The target was a SnoaL-like polyketide cyclase.

Target sequence: MSPEENKAIVANYLEQAWGKGDWAVAEEVVADDVVFHDQIREGDLPAGREGMREAMRRISTGLPDFTMDVHELIAEGDFVVIRWSSTGTHNGFFNGFPATGRSVTLESISIVRLKDGRIVEGWQEADQFGAARQLGMLPKGNMPKPMAWLVVKGIRLKDRLSRRGRTA

Starting nanobody, numbered sequentially along its chain: QVQLVESGGGLVQPGGSLRLSCAASGSISRMGRLGWYRQAPGEQRESVASMLLSVVLTYADSVKGRFTISRDNAKNTVALQMNSLKPEDTAVYYCHAARFLLGGVIDYWGQGTQVTVSS

Backbone model:
Amino acid sequence: MSPEENKAIVANYLEQAWGKGDWAVAEEVVADDVVFHDQIREGDLPAGREGMREAMRRISTGLPDFTMDVHELIAEGDFVVIRWSSTGTHNGFFNGFPATGRSVTLESISIVRLKDGRIVEGWQEADQFGAARQLGMLPKGNMPKPMAWLVVKGIRLKDRLSRRGRTA
Amino acid sequence: QVQLVESGGGLVQPGGSLRLSCAASGSISRMGRLGWYRQAPGEQRESVASMLLSVVLTYADSVKGRFTISRDNAKNTVALQMNSLKPEDTAVYYCHAARFLLGGVIDYWGQGTQVTVSS
């Protein structure tokens, strides 16, 4: 398959999954044994297509109005790169937190690998700290230097105490 | 809210050309699909040309090879170049944009511009 054909397959997949919400049709171009690397949820999701379904179900529960704004689709060899962003309202349980009611924008880059017209492997990188700050789960900006040193001192103390505890 | 405003319609003789333009008040780069529809008197609105994520272009069979859809993200416009116009192309032409949501779309429509192909 040419890079241009791979881009078209991915573009149609994105429309079916996001624009129409037709996951049964969208999965027709996804291999049964697809490998999807999600560092945020490492080991937390089922393998294959089931993992993709569960990931999307969790997003739809927490952010049912989450957009898919695709900025670039770039193809080379068997890979398609998707630079995209999503905006939504945190209106349900998500990542262990009840709804905050806040708006959030998530900036993301995804890479998928295709074989014989099917998605067989994928990677997702997303700005999770930026999203967490928007939701009020993390402080904005850098911490003042004196406070940062107190945090580091606490980390160093905790590590020393953990070593002492092991010999008891 | 995104507003779409069409321009470039008018009266043209058979075999002539027109270029329609659609200006958007919001960013078209966030749209999953951009397109042109038309409606002739007494008929249903039909898709003429559409663009999925600047990757997949789709045209009605009746306009293939004659019409070309394009976009300009910097000017925030989408255009329809119409060549070799025929009387059956006479219709009101509507600009359309769709923003993808998880499991749905938000559709935006222009007010339309009249194209008349007549001797």
């Amino acid at each position: 398959m040419s890079p241009e054909e791979n881009k078209a397959i991915v573009a149609n997949y994105l429309e079916q999954a996001w624009g129409k919400g037709d996951w049964a049709v969208a999965e027709e171009v996804v291999a049964d044994d697809v490998v999807f690397h999600d560092q945020i949820r490492e080991g937390d999701l089922p393998a294959g297509r089931e993992g993709m379904r569960e990931a999307m179900r969790r997003i739809s529960t927490g952010l049912p109005d989450f957009t898919m704004d695709v900025h670039e689709l770039i193809a080379e060899g068997d890979f398609v790169v998707i630079r995209w962003s999503s905006t939504g309202t945190h209106n349900g349980f998500f990542n262990g937190f009840p709804a905050t009611g806040r708006s959030v924008t998530l900036e993301s880059i995804s890479i998928v690998r295709l074989k014989d017209g099917r998605i067989v492997e994928g990677w997702q990188e997303a700005d999770q700290f930026g999203a967490a700050r928007q939701l009020g789960m993390l402080p904005k900006g850098n911490m003042p230097k004196p406070m940062a040193w107190l945090v580091v001192k606490g980390i160093r103390l905790k590590d020393r105490l953990s070593r002492r505890g092991r010999t008891a | 809210q995104v507003q779409l405003v069409e321009s470039g319609g008018g009266l043209v003789q058979p075999g002539g050309s027109l270029r329609l333009s659609c200006a958007a008040s919001g960013s078209i780069s966030r749209m999953g699909r951009l397109g042109w529809y038309r409606q002739a008197p007494g008929e249903q609105r039909e898709s003429v040309a559409s663009m999925l994520l600047s990757v997949v272009l789709t045209y009605a069979d009746s306009v293939k090879g004659r019409f070309t859809i394009s976009r300009d993200n910097a000017k925030n416009t989408v255009a329809l170049q119409m060549n070799s116009l025929k009387p059956e192309d006479t219709a009101v032409y509507y600009c359309h944009a769709a923003r993808f949501l998880l499991g749905g779309v938000i559709d935006y429509w222009g007010q339309g511009t009249q194209v008349t192909v007549s001797s």

Every structure and outcome here came from computational prediction, with nothing measured.

## Position 53 in CDR2

We begin with L to P at position 53, which scored far below the starting design, our initial template. The binder's L53 had rested against target residues A11, L14, V70 and L73, whereas the variant could not be placed reliably. Proline probably covered this hydrophobic patch poorly, and may also have distorted the loop.

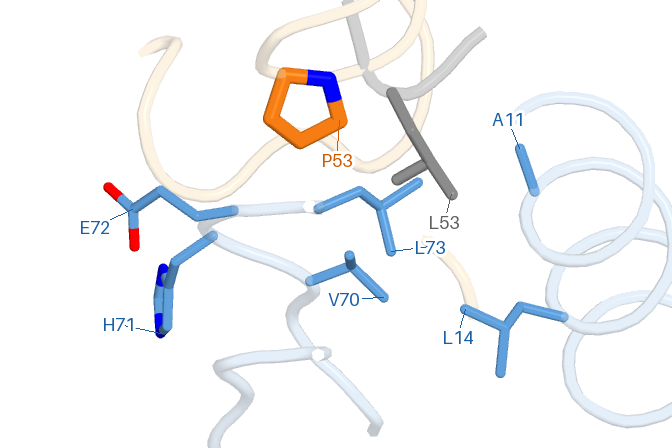
L to P at position 53, with the old side chain gray, the new one orange and target residues, including A11, L14, V70 and L73, blue. Here and below, any dashes link polar atoms that lie close in one sampled model; the description keeps to bonds found in a majority of the models.

## Position 99 in CDR3

R to M at position 99 was expected to reduce affinity sharply. Arginine had lain against the target's T67 and formed a salt bridge with its D69. Methionine is long but uncharged, and no dependable complex emerged, suggesting that the charge mattered.

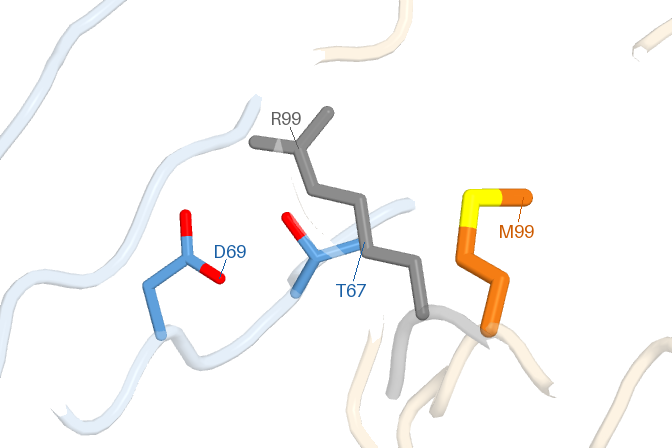
R to M at position 99, beside target T67 and D69.

## Positions 29, 52, 102 and 103

Next came S to Y at position 29, L to R at 52, L to F at 102 and G to D at 103. Together they scored far below the template, with no trustworthy binding mode. Previously, binder L52 had touched target A11, N12 and E15, while binder L102 and G103 made backbone hydrogen bonds to target F66 and W18, respectively. Bulkier residues may have crowded these sites, but no single mutation could be blamed.

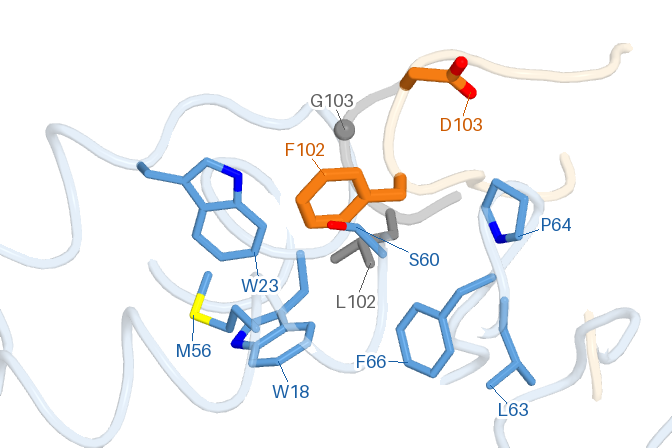
L to F at position 102 and G to D at 103, near target W18, M56, S60 and F66.

## Asparagine at 99

R to N at position 99 scored far below the template, and the nanobody's placement became uncertain. Asparagine can form hydrogen bonds but cannot replace the salt bridge to target D69, so polarity alone seemed insufficient.

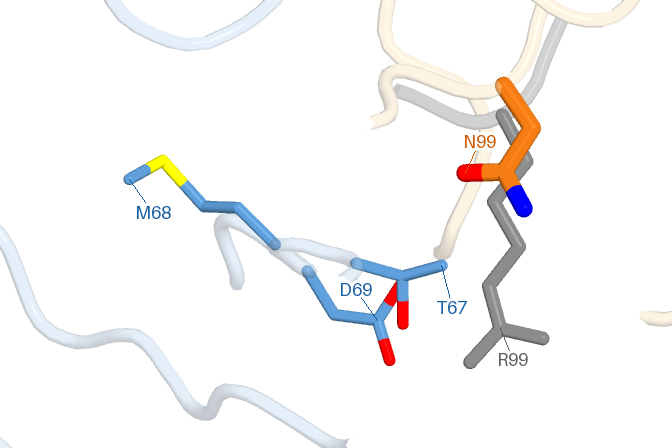
R to N at position 99, with target T67, M68 and D69.

## Positions 31 and 101

Pairing M to F at position 31 with L to K at 101 was expected to enhance affinity, and this variant became the template. Neither residue at 31 touched the target consistently. Lysine kept leucine's contact with target T67, to which binder R99 gained a hydrogen bond. A positive charge may have suited this acidic neighbourhood, though neither mutation was tried alone.

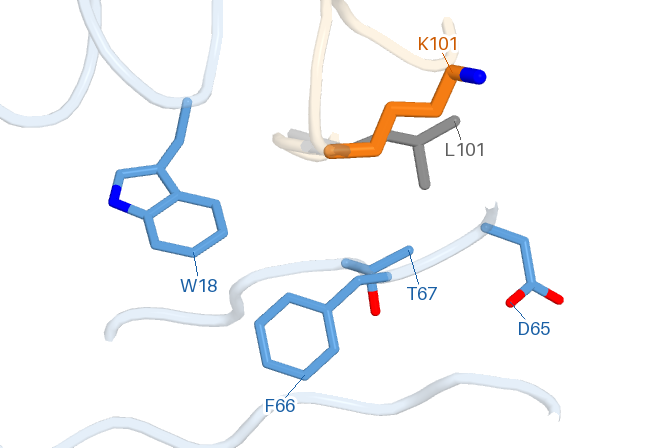
L to K at position 101, near target D65, F66 and T67.

## Positions 53 and 100

With L to Q at position 53 and F to Y at 100, the design scored far below the template. Leucine had covered target A11, V70 and L73, and phenylalanine had met target E15, W18 and G19. Both mutations added polarity, which might explain why no credible complex remained.

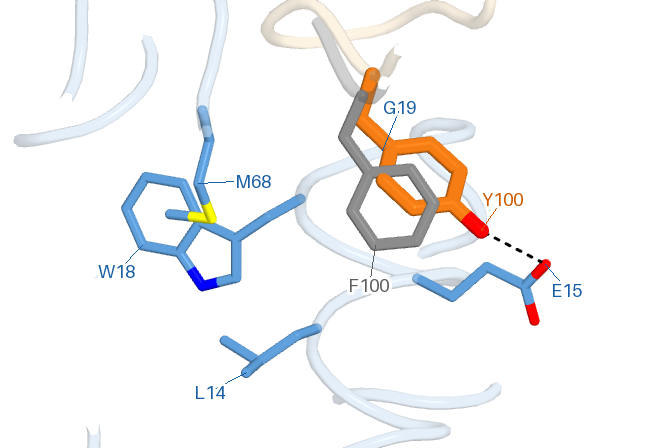
F to Y at position 100, among target E15, W18, G19 and M68.

## Asparagine at 105

V to N at position 105 scored above the template and was carried forward. Valine had simply leaned on target G19; asparagine kept that contact and added a hydrogen bond between the backbones. Binder F100 also reached target M68 and V70, and binder K101 reached target D65, suggesting that the loop had settled more snugly.

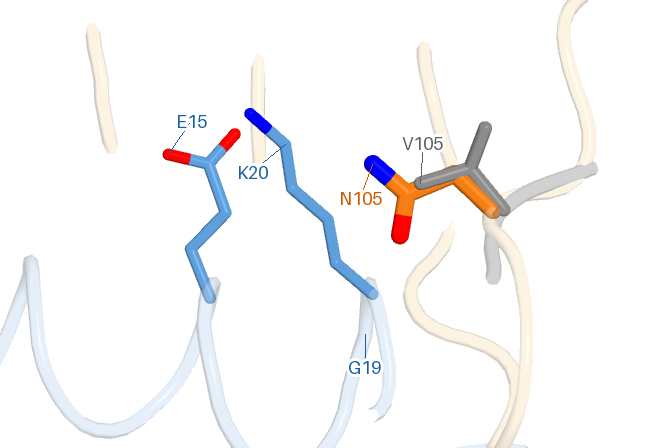
V to N at position 105, beside target E15, G19 and K20.

## Methionine at 102

L to M at position 102 scored level with the template, so leucine stayed. Both residues nestled against target W18, I59, S60 and F66, although the backbone hydrogen bond to W18 disappeared. Another flexible hydrophobic side chain apparently served equally well.

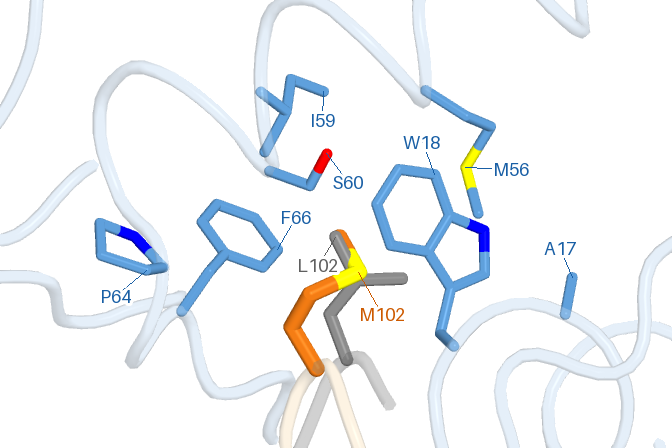
L to M at position 102, among target W18, I59, S60 and F66.

## Positions 102 and 104

Combining L to R at position 102 with G to K at 104 was expected to reduce affinity. Arginine hydrogen-bonded to target S60 but gave up leucine's packing against W18 and I59. Binder position 104 kept its backbone bond to target G19, while binder N105 lost its own. Charge in a hydrophobic hollow was a plausible cost, though the lysine could have contributed.

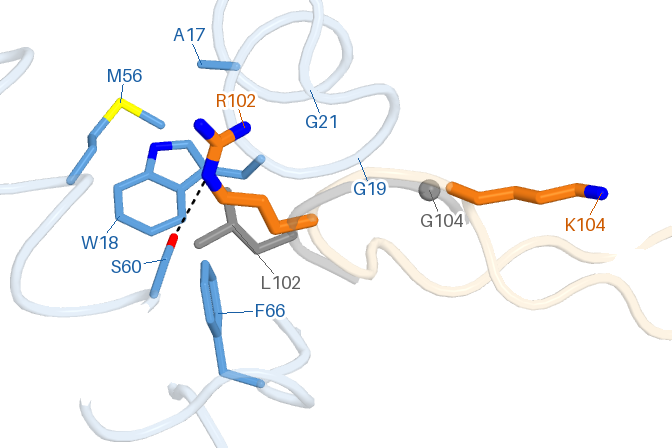
L to R at position 102 and G to K at 104, with target W18, G19, S60 and F66.

## Positions 53, 56, 100 and 103

Now take L to M at position 53, V to Y at 56, F to Y at 100 and G to H at 103. This variant scored far below the template and had no reliable placement. Binder L53 and V56 had touched the target helix at A11 and A8, binder F100 had lain between helix and strand, and binder G103 had only grazed the surface. Added bulk may have interfered, but the cause remained unresolved.

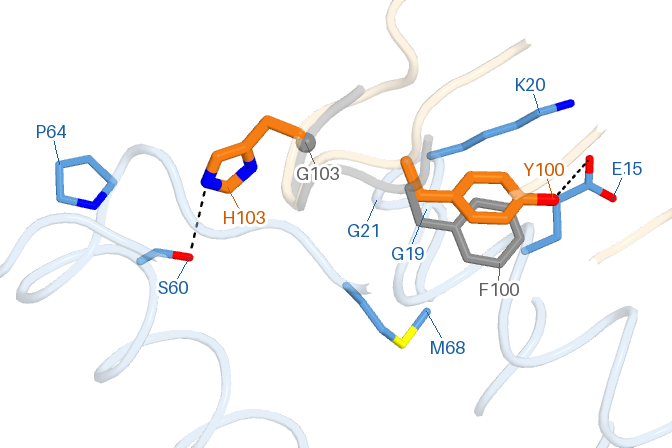
F to Y at position 100 and G to H at 103, near target E15, G19, P64 and M68.

## Position 33 in CDR1

R to H at position 33 scored below the template. Arginine's salt bridge with target E15 gave way to a hydrogen bond and packing, and CDR3 lost backbone bonds to target W18 and G19. Histidine, shorter and mostly neutral, was probably a weaker partner for glutamate.

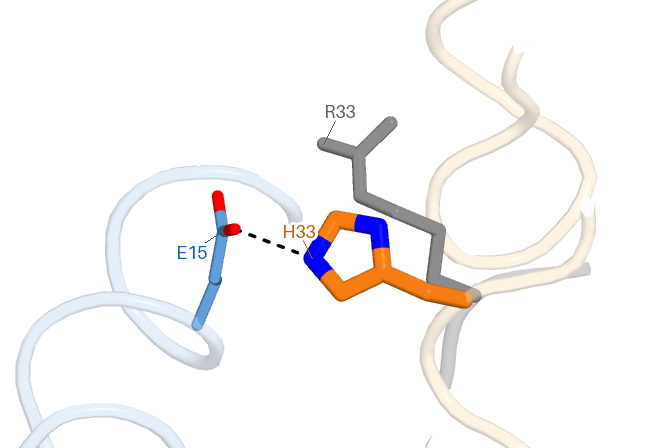
R to H at position 33, with target E15.

## Aspartate at 53

L to D at position 53 was expected to reduce affinity greatly. Leucine's packing against target A11, V70 and L73 was replaced by contact with E72 and a hydrogen bond to the L73 backbone. Binder L52 and V56 also lost contacts with the target helix. The hydrophobic patch seemed unable to accommodate a charge.

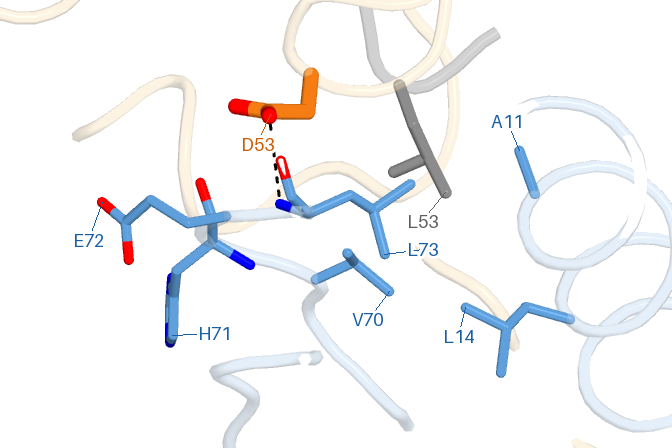
L to D at position 53, near target A11, V70, E72 and L73.

## Lysine at 30

R to K at position 30 left predicted affinity essentially unchanged and was not kept. Both long, positive side chains lay against target D69, apparently interchangeably.

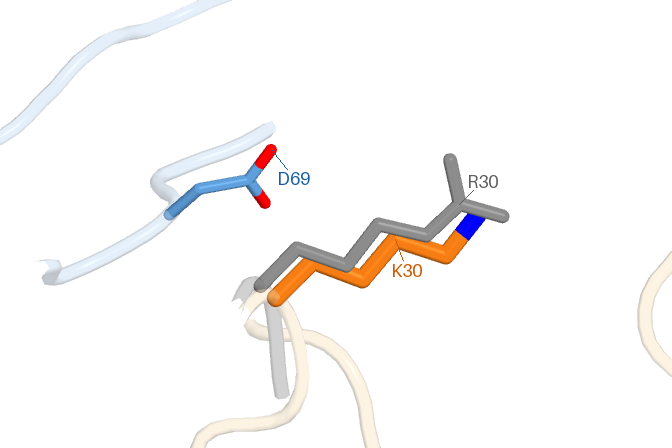
R to K at position 30, beside target D69.

## Aspartate at 105

N to D at position 105 scored about the same as the template, which was retained. Aspartate preserved the contacts with target G19 and gained a salt bridge to target K20, but sat near the target's negative E15. Attraction and repulsion may have cancelled.

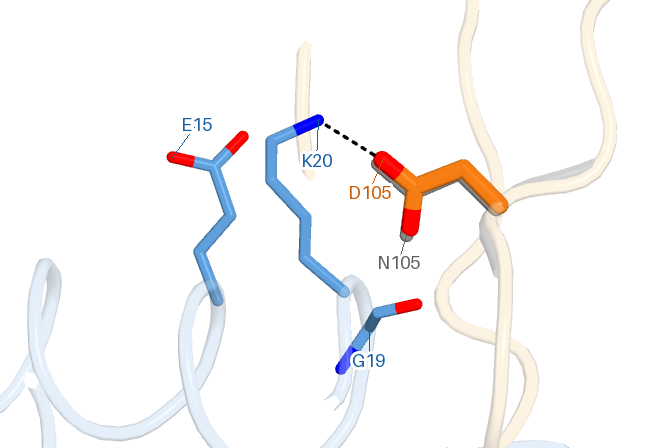
N to D at position 105, with target E15, G19 and K20.

## Positions 34, 57, 98 and 100

Another variant combined L to M at position 34, L to P at 57, A to Q at 98 and F to W at 100. It scored above the template and replaced it. Of these positions, only 100 touched the target steadily: tryptophan kept target L14, E15, G19 and M68, and exchanged V70 for W18. Binder S29 gained a hydrogen bond to target H71, while some CDR3 hydrogen bonds disappeared. The larger ring may have filled its site better, but the other mutations could have helped indirectly.

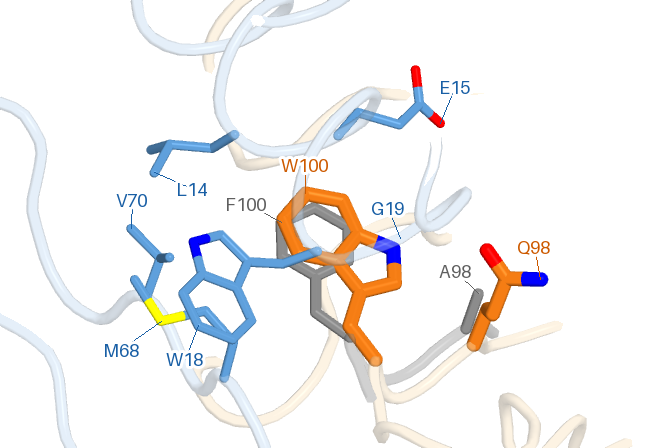
F to W at position 100 and A to Q at 98, with target L14, E15, W18 and M68.

## Isoleucine at 53

L to I at position 53 scored on a par with the template and was not adopted. Isoleucine still touched target A11 and V70, and binder V55 took over the contact with target L73, so the patch stayed covered.

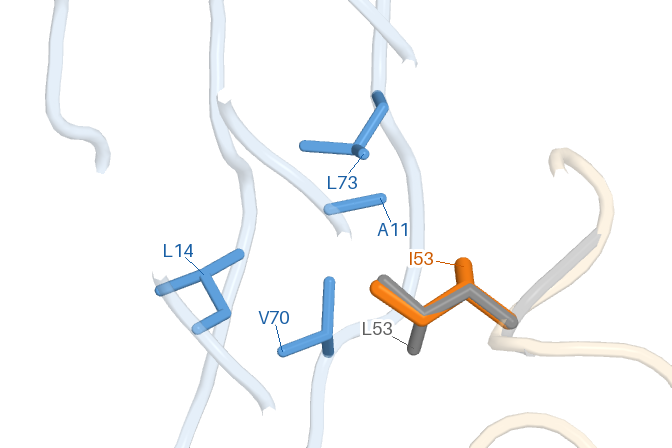
L to I at position 53, among target A11, L14, V70 and L73.

## Positions 29, 33, 52 and 103

Together, S to F at position 29, R to Y at 33, L to S at 52 and G to D at 103 were expected to reduce affinity steeply. No convincing complex was predicted. The template's hydrogen bond to target H71, salt bridge to E15 and packing around N12 all involved replaced residues, so several losses may have added up.

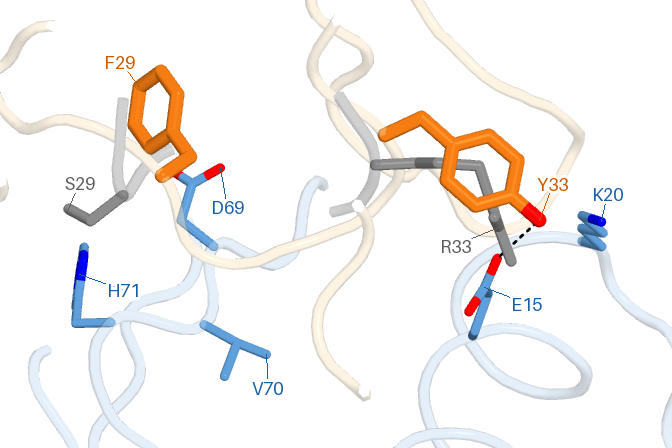
S to F at position 29 and R to Y at 33, near target E15, D69 and H71.

## Positions 33, 52, 100 and 101

R to K at position 33, L to F at 52, W to I at 100 and K to S at 101 jointly scored far below the template. Lysine preserved the salt bridge to target E15, but the nanobody shifted, with its F52 moving onto target V70 and L73. Binder I100 no longer reached target G19, and serine lost the packing against target D65 and T67. Which mutation drove the shift was unclear.

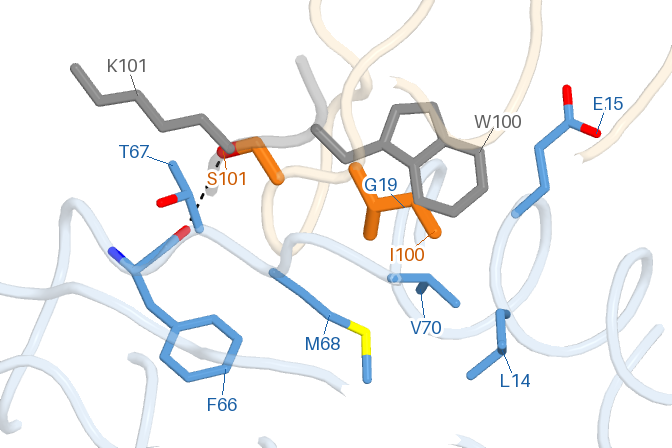
W to I at position 100 and K to S at 101, with target E15, F66, T67 and M68.

## What the predictions favored

The best design scored far above the start. It carried M to F at position 31, L to M at 34, L to P at 57, A to Q at 98, F to W at 100, L to K at 101 and V to N at 105.

Final sequence: QVQLVESGGGLVQPGGSLRLSCAASGSISRFGRMGWYRQAPGEQRESVASMLLSVVPTYADSVKGRFTISRDNAKNTVALQMNSLKPEDTAVYYCHAQRWKLGGNIDYWGQGTQVTVSS

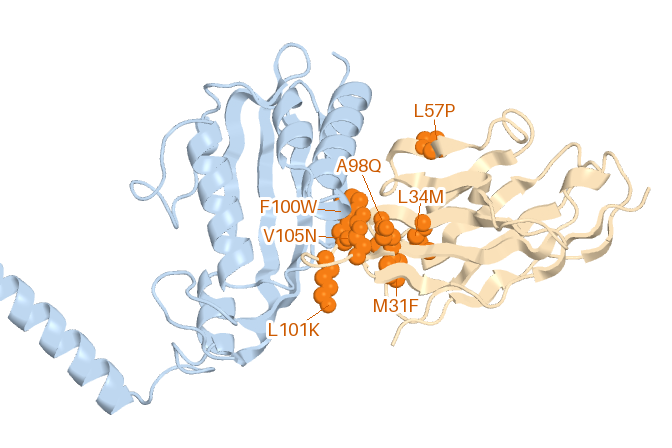
The final complex, with the target pale blue, the binder pale orange and side chains that differ from the start as orange spheres.

So what did this target want? The predictions favored leucine or isoleucine at binder position 53, over the target patch of A11, V70 and L73, and leucine or methionine at 102, beside target W18 and F66. Between those sites, binder position 100 held phenylalanine or, in the best design, tryptophan. Arginines at 33 and 99 were favored opposite target E15 and D69. Asparagine or aspartate suited 105, next to target G19, and lysine at 101 belonged to a favorable pair.

The predictions argued against proline or aspartate at 53, and against giving up the positive charge at 33 or 99. Tyrosine at 100, arginine at 102 and replacements of binder L52 or G103 also called for caution, although these fared poorly in combinations and were never tried alone.